# Shaping a minibinder against DndE

A tryptophan with a large, flat indole ring lies in a helix near the C-terminal end of our target, the DNA sulfur modification protein DndE. Around it are hydrophobic side chains and a scattering of charges, which a 69-residue helical minibinder is modelled to cover.

Target sequence: MTLNKLHNTTIVSTELTHSRIKKLATKIGVSEDIISRLALGISIREGPVSDEWVPTKFNDEIIPESINSGKSLKGKTLFKNELALWMVLLSNKEGKMDSIEAARRKFILHWERGVEIITKEDNGEDWINLIASLYSPQDSQ

Starting binder: MSLFDEFDFSGFDDEDVLIIRQFYLIFSKYKKKGGKKLTPERRASFESRLKDMPPDLASIIRQILKKAS

Predicted structure:
Amino acid sequence: MTLNKLHNTTIVSTELTHSRIKKLATKIGVSEDIISRLALGISIREGPVSDEWVPTKFNDEIIPESINSGKSLKGKTLFKNELALWMVLLSNKEGKMDSIEAARRKFILHWERGVEIITKEDNGEDWINLIASLYSPQDSQ
Amino acid sequence: MSLFDEFDFSGFDDEDVLIIRQFYLIFSKYKKKGGKKLTPERRASFESRLKDMPPDLASIIRQILKKAS
Repeated sequence: MTLNKLHNTTIVSTELTHSRIKKLATKIGVSEDIISRLALGISIREGPVSDEWVPTKFNDEIIPESINSGKSLKGKTLFKNELALWMVLLSNKEGKMDSIEAARRKFILHWERGVEIITKEDNGEDWINLIASLYSPQDSQ
Repeated sequence: MSLFDEFDFSGFDDEDVLIIRQFYLIFSKYKKKGGKKLTPERRASFESRLKDMPPDLASIIRQILKKAS
């Protein structure tokens, strides 16, 4: 598998995920690629993602009218110099990828699921509480 | 930055190291952009949550907060 192909590809999200990323980046004051890499790591840590997974819009969630497309993100921007590591992490959770396109589809699913996880855990508090929520051994309420 | 050269990540999965790196970047930019200061109340609240984490992870997060403050 030629890793350079993933650097040169573009991944595209849903409009819902685009809206979520933009809101998170604005609220925290960091670039959208930092949000995206965090989301990717969180989702892969969670485990495999179903090929049928789709984002679920929450109550009172509004997609601004200015957002009329998914977010486009180049592999070079997302993976930087760590693409080989991201491929190992993905394969450890998902099994061997049969093609670059299969890996690309799984990265998109993890990207969107990770953004949803962050959005769900964002309760208006500081990012300090987000990391606590991700790593706290929380049982059912 | 030398964050990962200064911290001992022995025993951590690579996914966790990548996630922790992004949080460090977030905290660093948070200070630079004049974000909310880490008040004693916010620190105390966060410490309450840290008690439920694995101890070696909590230790690294505390060190990140020290460097970011």

All structures and effects here come from prediction rather than measurement, and real binding may differ. Each variant makes one or more replacements in the binder and is compared with the running best.

## Along the target's Ile128 to Tyr135 helix

What does E6T/S45I do? Predicted binding is improved, and this variant becomes the running best. Binder position 6, in a loop, stays clear of the target either way. In helix 2, Ser45 has no lasting contact, whereas Ile45 rests against target Ile128. Pairing these hydrophobic side chains is the likely benefit, though neither replacement is tried alone.

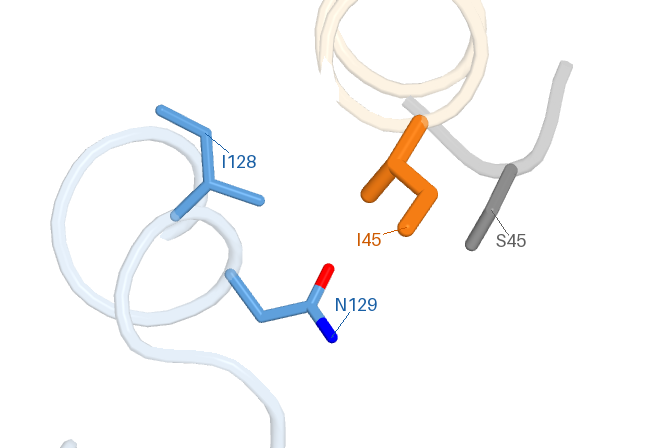
S45I near target Ile128 and Asn129, with the old side chain in gray, the new one in orange and the target's residues in blue. Only one of the repeated predictions is pictured each time, with dashes for its possible hydrogen bonds; the text follows the consensus of the predictions, so the two can differ.

How does K29I/I61L fare? The pair is computed to be favorable and is carried forward. In binder helix 1, Ile29 lies against target Val30 as the lysine did, offering a nonpolar partner without a charge. In helix 3, Leu61 only grazes target Tyr135, which Ile61 packed against. The match with Val30 may help, but the contacts do not settle the cause.

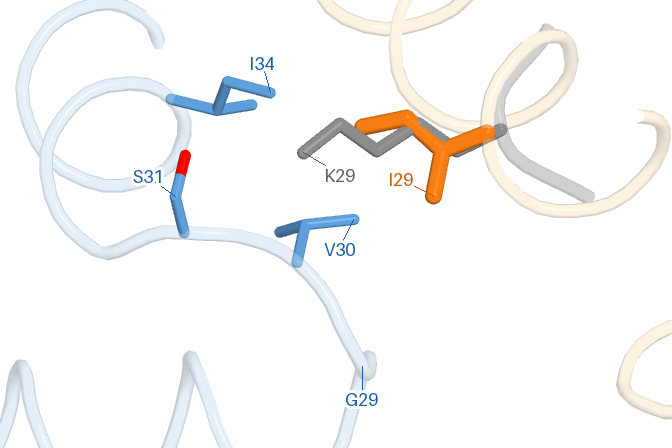
K29I beside target Gly29, Val30, Ser31 and Ile34.

What happens with F23I? Predicted binding is improved, giving a new running best. In binder helix 1, Phe23 touches target Ile131 and Tyr135. The smaller isoleucine keeps Ile131, and binder Asp16 now packs against Tyr135. Removing the ring perhaps lets the helix settle more comfortably while the position stays hydrophobic.

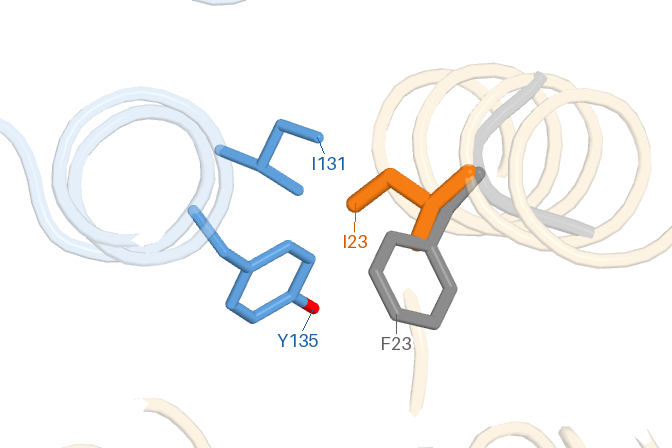
F23I with target Ile131 and Tyr135.

What comes of G35E/R49K/L57V? Predicted binding is greatly improved, and all three replacements are kept. Binder loop position 35 has no stable contact before or after. In helix 2, Lys49 stays against target Ala132 but gives up the arginine's hydrogen bonds to Asn129 and Ser133. In helix 3, Val57 meets target Tyr135 as leucine did.

Elsewhere, binder Phe27 gains target Trp127, Asp14 gains target Leu85, and Tyr30 hydrogen-bonds to the backbone of target Gly29. The binder may be seated better overall, but no single replacement can take the credit.

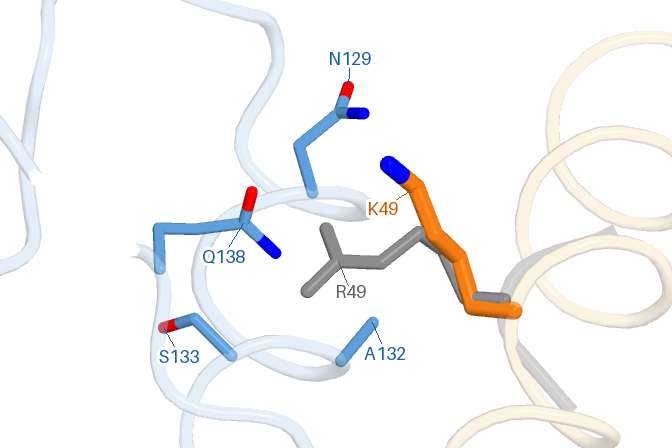
R49K among target Asn129, Ala132, Ser133 and Gln138.

## The binder's loops and the patch around target Ile131

Does K37G make a difference? Predicted binding is essentially unchanged, so the running best stays. Binder Lys37, in a loop, only brushes target Trp127, and glycine loses even that. Binder Tyr30 and Leu38 pick up contacts with the tryptophan, while Tyr30 releases the backbone of target Gly29. The lysine seems to contribute little.

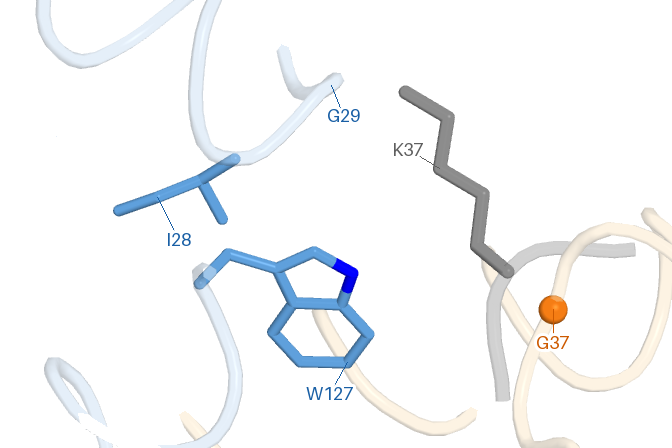
K37G near target Ile28, Gly29 and Trp127.

What is the effect of E15F/F46I? The pair is computed to be strongly unfavorable and is dropped. In binder helix 1, Phe15 keeps the glutamate's contacts with target Arg45 and Leu89 and adds Ile44 and Lys93, but it removes a negative charge from a basic neighborhood. In helix 2, Phe46 spans target Ile128, Ile131 and Ala132, while isoleucine reaches only Ile128. Either the lost charge or the lost coverage could be responsible.

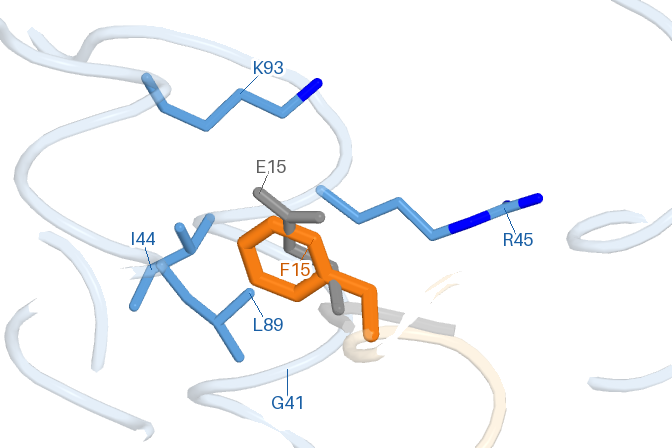
E15F among target Gly41, Ile44, Arg45, Leu89 and Lys93.

How about F46L/V57F? Predicted binding is sharply reduced, and the running best stands. Binder Leu46 holds target Ile128 and Ala132 but trades Ile131 for Tyr135. The larger Phe57 touches target Tyr135 and Pro137, while binder Asp16 and Ile20 lose Tyr135, including the aspartate's hydrogen bond. The new ring may disturb the packing around the tyrosine, though the change at 46 could also explain the result.

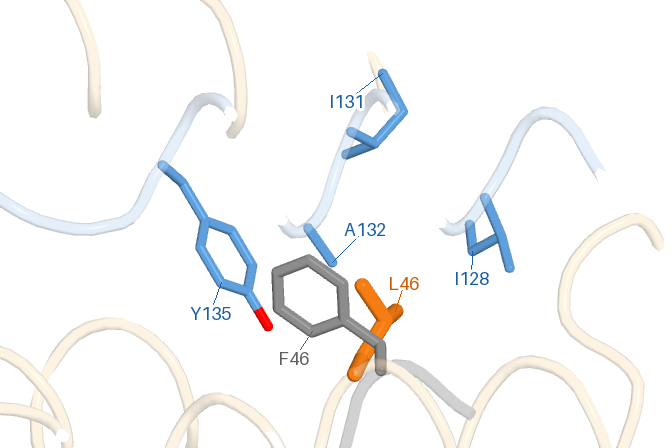
F46L with target Ile128, Ile131, Ala132 and Tyr135.

Where does E15D/F46S/L61F lead? Predicted binding is greatly reduced, and the variant is set aside. It cannot be placed reliably on the target, so its contacts are unknown. Aspartate shortens the binder side chain that lay against target Arg45 and Leu89, serine removes the ring covering target Ile131, and phenylalanine adds bulk in helix 3. Their effects cannot be separated.

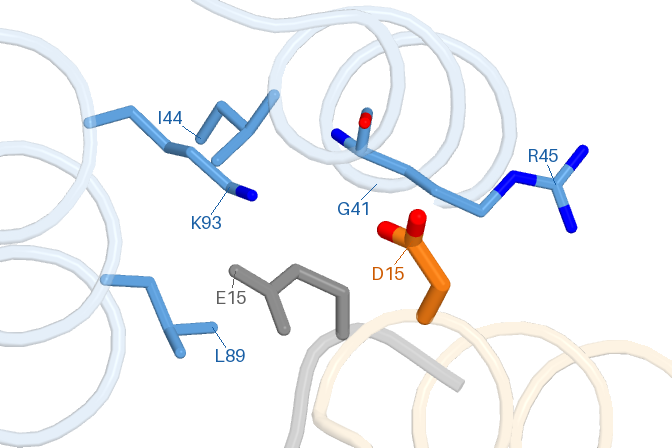
E15D, with the variant laid onto the earlier design's pose, near target Gly41, Ile44, Arg45, Leu89 and Lys93.

What follows from L38I/M53W? These two loop replacements are computed to be unfavorable and are not kept. Binder Ile38 sits more firmly on target Trp127 than leucine did. Binder Trp53 retains the methionine's contacts with target Ala132 and Tyr135 and hydrogen-bonds to the Ala132 backbone, but loses Ser136. Meanwhile, binder Ile20 and Ile23, both on target Tyr135 in the running best, come away from it. A bulky indole may fit here at its neighbors' expense.

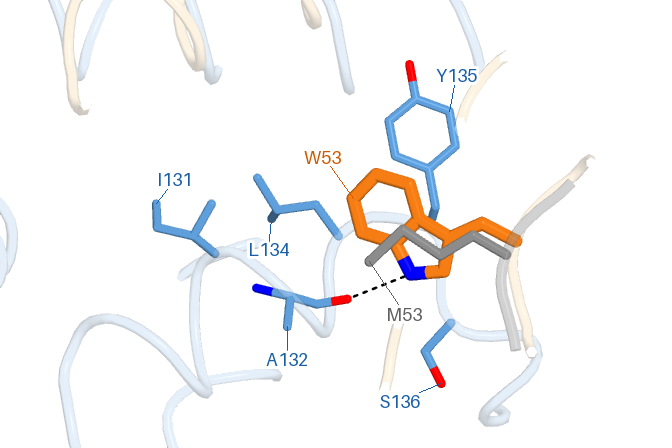
M53W beside target Ile131, Ala132, Leu134, Tyr135 and Ser136.

## From target Arg37 to Trp127

What does Q22R bring? Predicted binding is reduced, so glutamine stays. In binder helix 1, Gln22 lies against target Arg37 and Leu38 and hydrogen-bonds to Arg37. Arginine keeps the packing and forms a salt bridge with target Glu82, but it loses the hydrogen bond and puts a positive charge beside Arg37. Those costs appear to outweigh the new bridge.

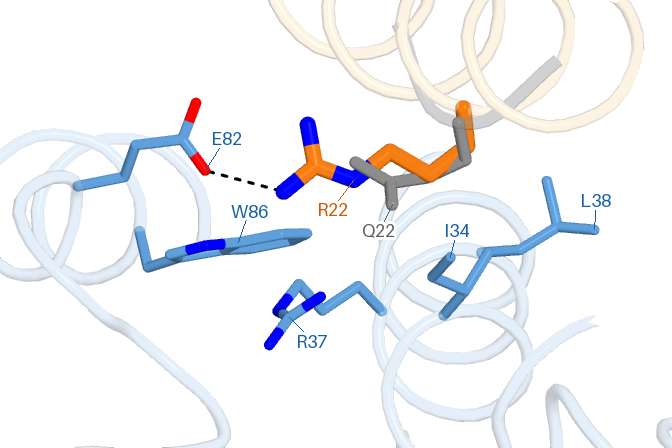
Q22R among target Ile34, Arg37, Leu38, Glu82 and Trp86.

How does F27V turn out? It is computed to be highly unfavorable and is discarded. From binder helix 1, Phe27 reaches target Trp127, Ile128 and Ile131, while valine holds none of them. Binder Arg42 also stops packing against Ile128. Valine is hydrophobic too, so the likely problem is that it is too short to fill this space.

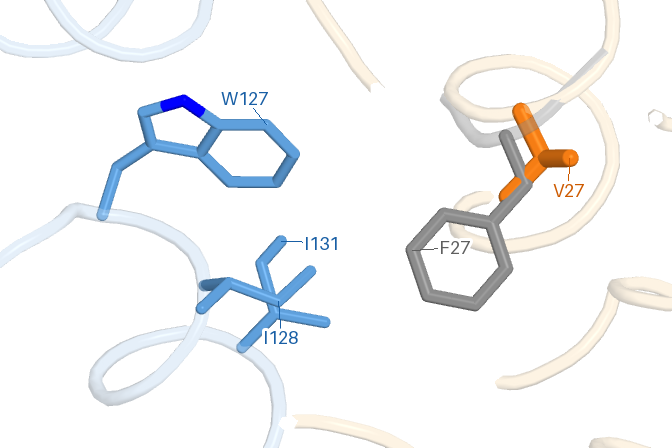
F27V facing target Trp127, Ile128 and Ile131.

And Q22R/R42Y? Predicted binding is reduced by a wide margin, leaving the running best in place. The model finds no dependable arrangement for this complex. In the running best, binder Arg42 in helix 2 lies along target Asp126, Trp127 and Ile128 and forms a salt bridge with Asp126. Tyrosine cannot supply that charge, which may compound the cost already seen for Q22R.

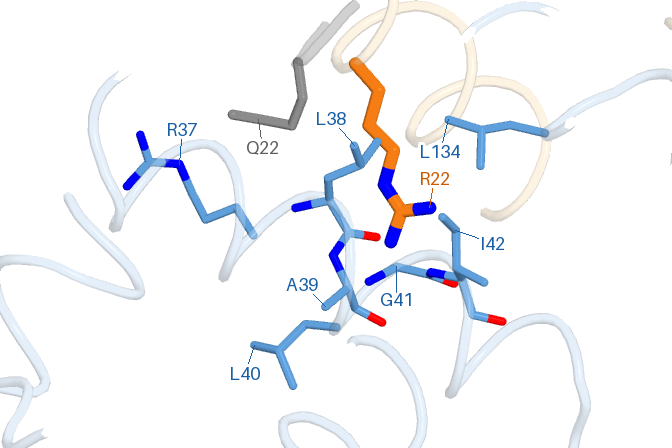
Q22R, with the variant laid onto the earlier design's pose, near target Arg37, Leu38, Gly41 and Ile42.

What does R42F do on its own? Predicted binding is reduced, and arginine is retained. Binder Phe42 touches target Ile128 but loses Trp127 and Asp126, salt bridge included. Binder Phe27 also slips off Ile128. The position seems to suit arginine's combination of a long stem for packing and a positive tip for the aspartate.

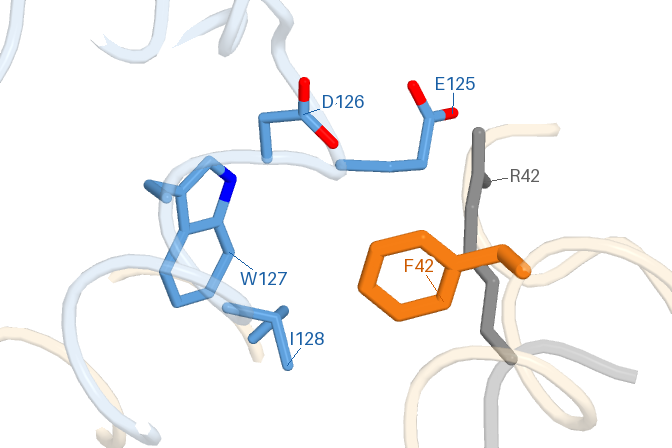
R42F beside target Glu125, Asp126, Trp127 and Ile128.

What is the result of D14T/Q22I/F46Y? The combination is computed to be very unfavorable and goes no further. In binder helix 1, Thr14 keeps target Leu89 but loses Leu85, and Ile22 preserves the glutamine's packing without its hydrogen bond to target Arg37. Binder Tyr46 hydrogen-bonds to target Asp126 and still touches Ile128, but leaves Ile131 and Ala132. Its hydroxyl may draw the ring off that nonpolar patch, although any of the three replacements could contribute.

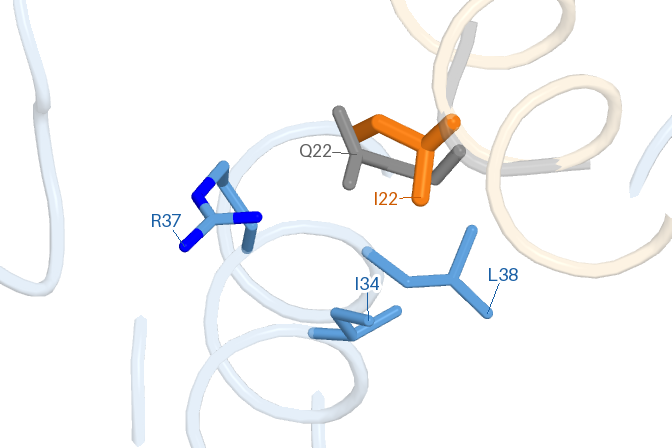
Q22I with target Ile34, Arg37 and Leu38.

What about Y30N? Predicted binding is improved, and this variant takes over as the running best. Near the end of binder helix 1, Tyr30 hydrogen-bonds to the backbone of target Gly29. Asparagine bonds to the backbone of target Ile28 instead and rests against Trp127. Binder Lys36 also gains hydrogen bonds with the target's Lys27 backbone and Trp127. The smaller polar side chain plausibly lets the adjoining binder loop draw closer.

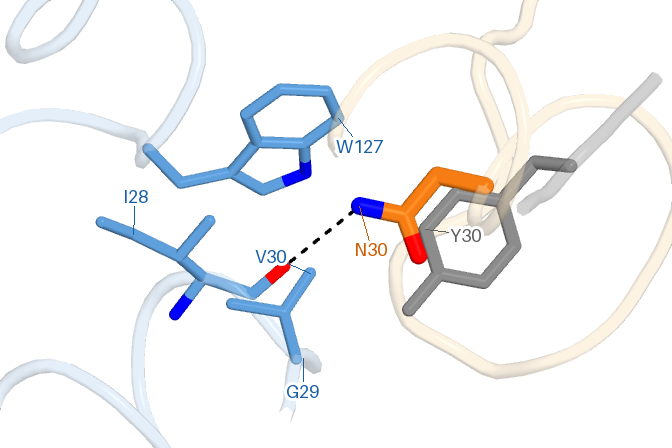
Y30N among target Ile28, Gly29, Val30 and Trp127.

## Between target Tyr135 and Leu89

How does I20V/M53F compare? It is computed to be unfavorable and is not adopted. In binder helix 1, the shorter Val20 scarcely reaches target Tyr135, which isoleucine packed against. Binder Phe53 keeps the methionine's contacts with target Ala132, Tyr135 and Ser136, but binder Asp16 loses its salt bridge to target Arg45. As with M53W, a ring at 53 comes with looser contacts along helix 1, though both times another replacement is present.

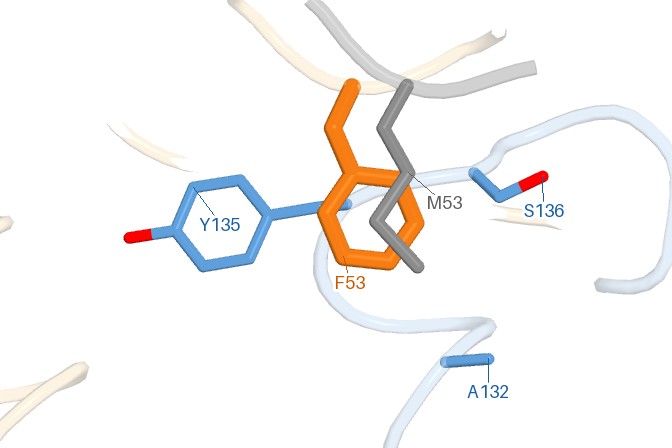
M53F beside target Ala132, Tyr135 and Ser136.

What does F46L do by itself? Predicted binding is greatly reduced, so phenylalanine remains. Binder Leu46 still meets target Ile128 and Ala132 but misses Ile131, and binder Lys36 loses its hydrogen bond to the backbone of target Lys27. Isoleucine and tyrosine at 46 also missed Ile131. This isolated replacement supports the inference that the phenyl ring's coverage of the whole patch matters.

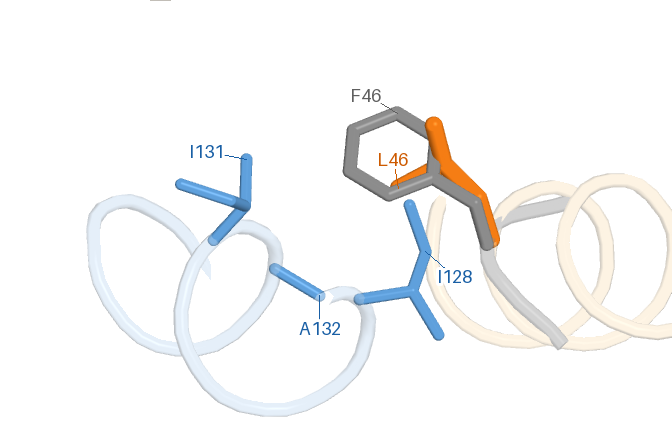
F46L with target Ile128, Ile131 and Ala132.

What happens with E15D/I19Q? The pair is computed to be strongly unfavorable and is left behind. Binder Glu15 lies against target Ile44, Arg45 and Leu89, whereas aspartate, with the same charge but less reach, only skims the last two. Binder Ile19 nestles against target Gly41, Ile42, Arg45 and Tyr135, and polar glutamine keeps only Tyr135. Neighboring binder residues lose contacts too, suggesting that this end of helix 1 loosens.

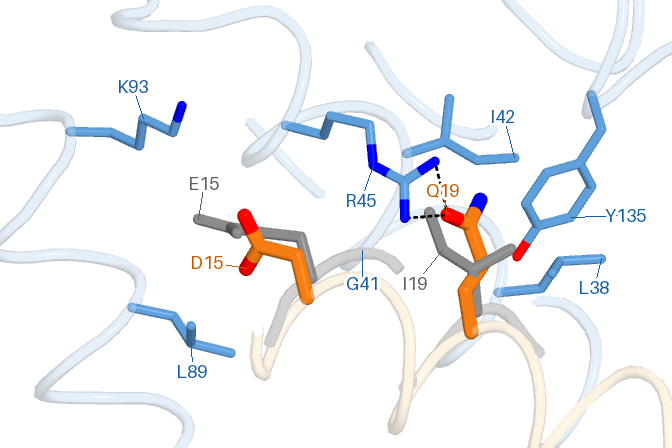
I19Q and E15D near target Gly41, Ile42, Arg45, Leu89 and Tyr135.

What does L18A/D56A change? Predicted binding is about the same, and the running best is kept. In binder helix 1, Leu18 touches target Leu85, Trp86 and Leu89, while alanine touches only Trp86. Position 56 in helix 3 has no persistent target contact with either side chain. The contacts do not explain why the lost packing costs so little.

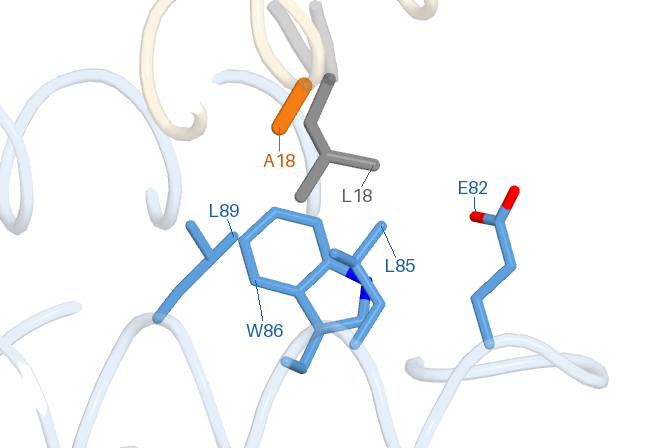
L18A facing target Glu82, Leu85, Trp86 and Leu89.

## What DndE wants from a binder

The overall best is the Y30N variant, which carries E6T/F23I/K29I/Y30N/G35E/S45I/R49K/L57V/I61L. Its predicted binding is greatly improved over the start, and its interface is modelled with confidence.

Final binder: MSLFDTFDFSGFDDEDVLIIRQIYLIFSINKKKGEKKLTPERRAIFESKLKDMPPDVASILRQILKKAS

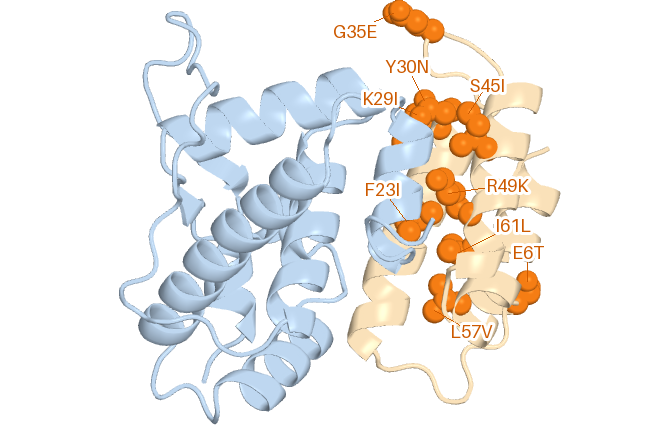
The whole final complex, with the target in pale blue, the binder in pale orange and the side chains that differ from the start as orange spheres.

The predictions favor hydrophobic side chains of the right size against the target helix running from Trp127 to Tyr135. Binder Phe27 and Phe46 have the clearest support, since a smaller hydrophobic residue at either is computed to be very costly. Position 23, by contrast, does better with isoleucine than with phenylalanine. Evidence from combined replacements also favors binder Ile19, Ile20, Ile45 and Met53, with Glu15 long enough to reach target Arg45 and Leu89.

Around that core, the predictions favor polar side chains matched to their neighbors: binder Arg42 opposite target Asp126, neutral Gln22 beside target Arg37, and compact Asn30 against the backbone of target Ile28. Binder positions 18, 37 and 56 appear more tolerant.

The changes to avoid, on these predictions, are shrinking either phenylalanine, placing a positive charge at 22 and exchanging Arg42 for an aromatic residue. Less certainly, the same holds for a polar residue at 19 and for rings at 53 or 57, close to target Tyr135.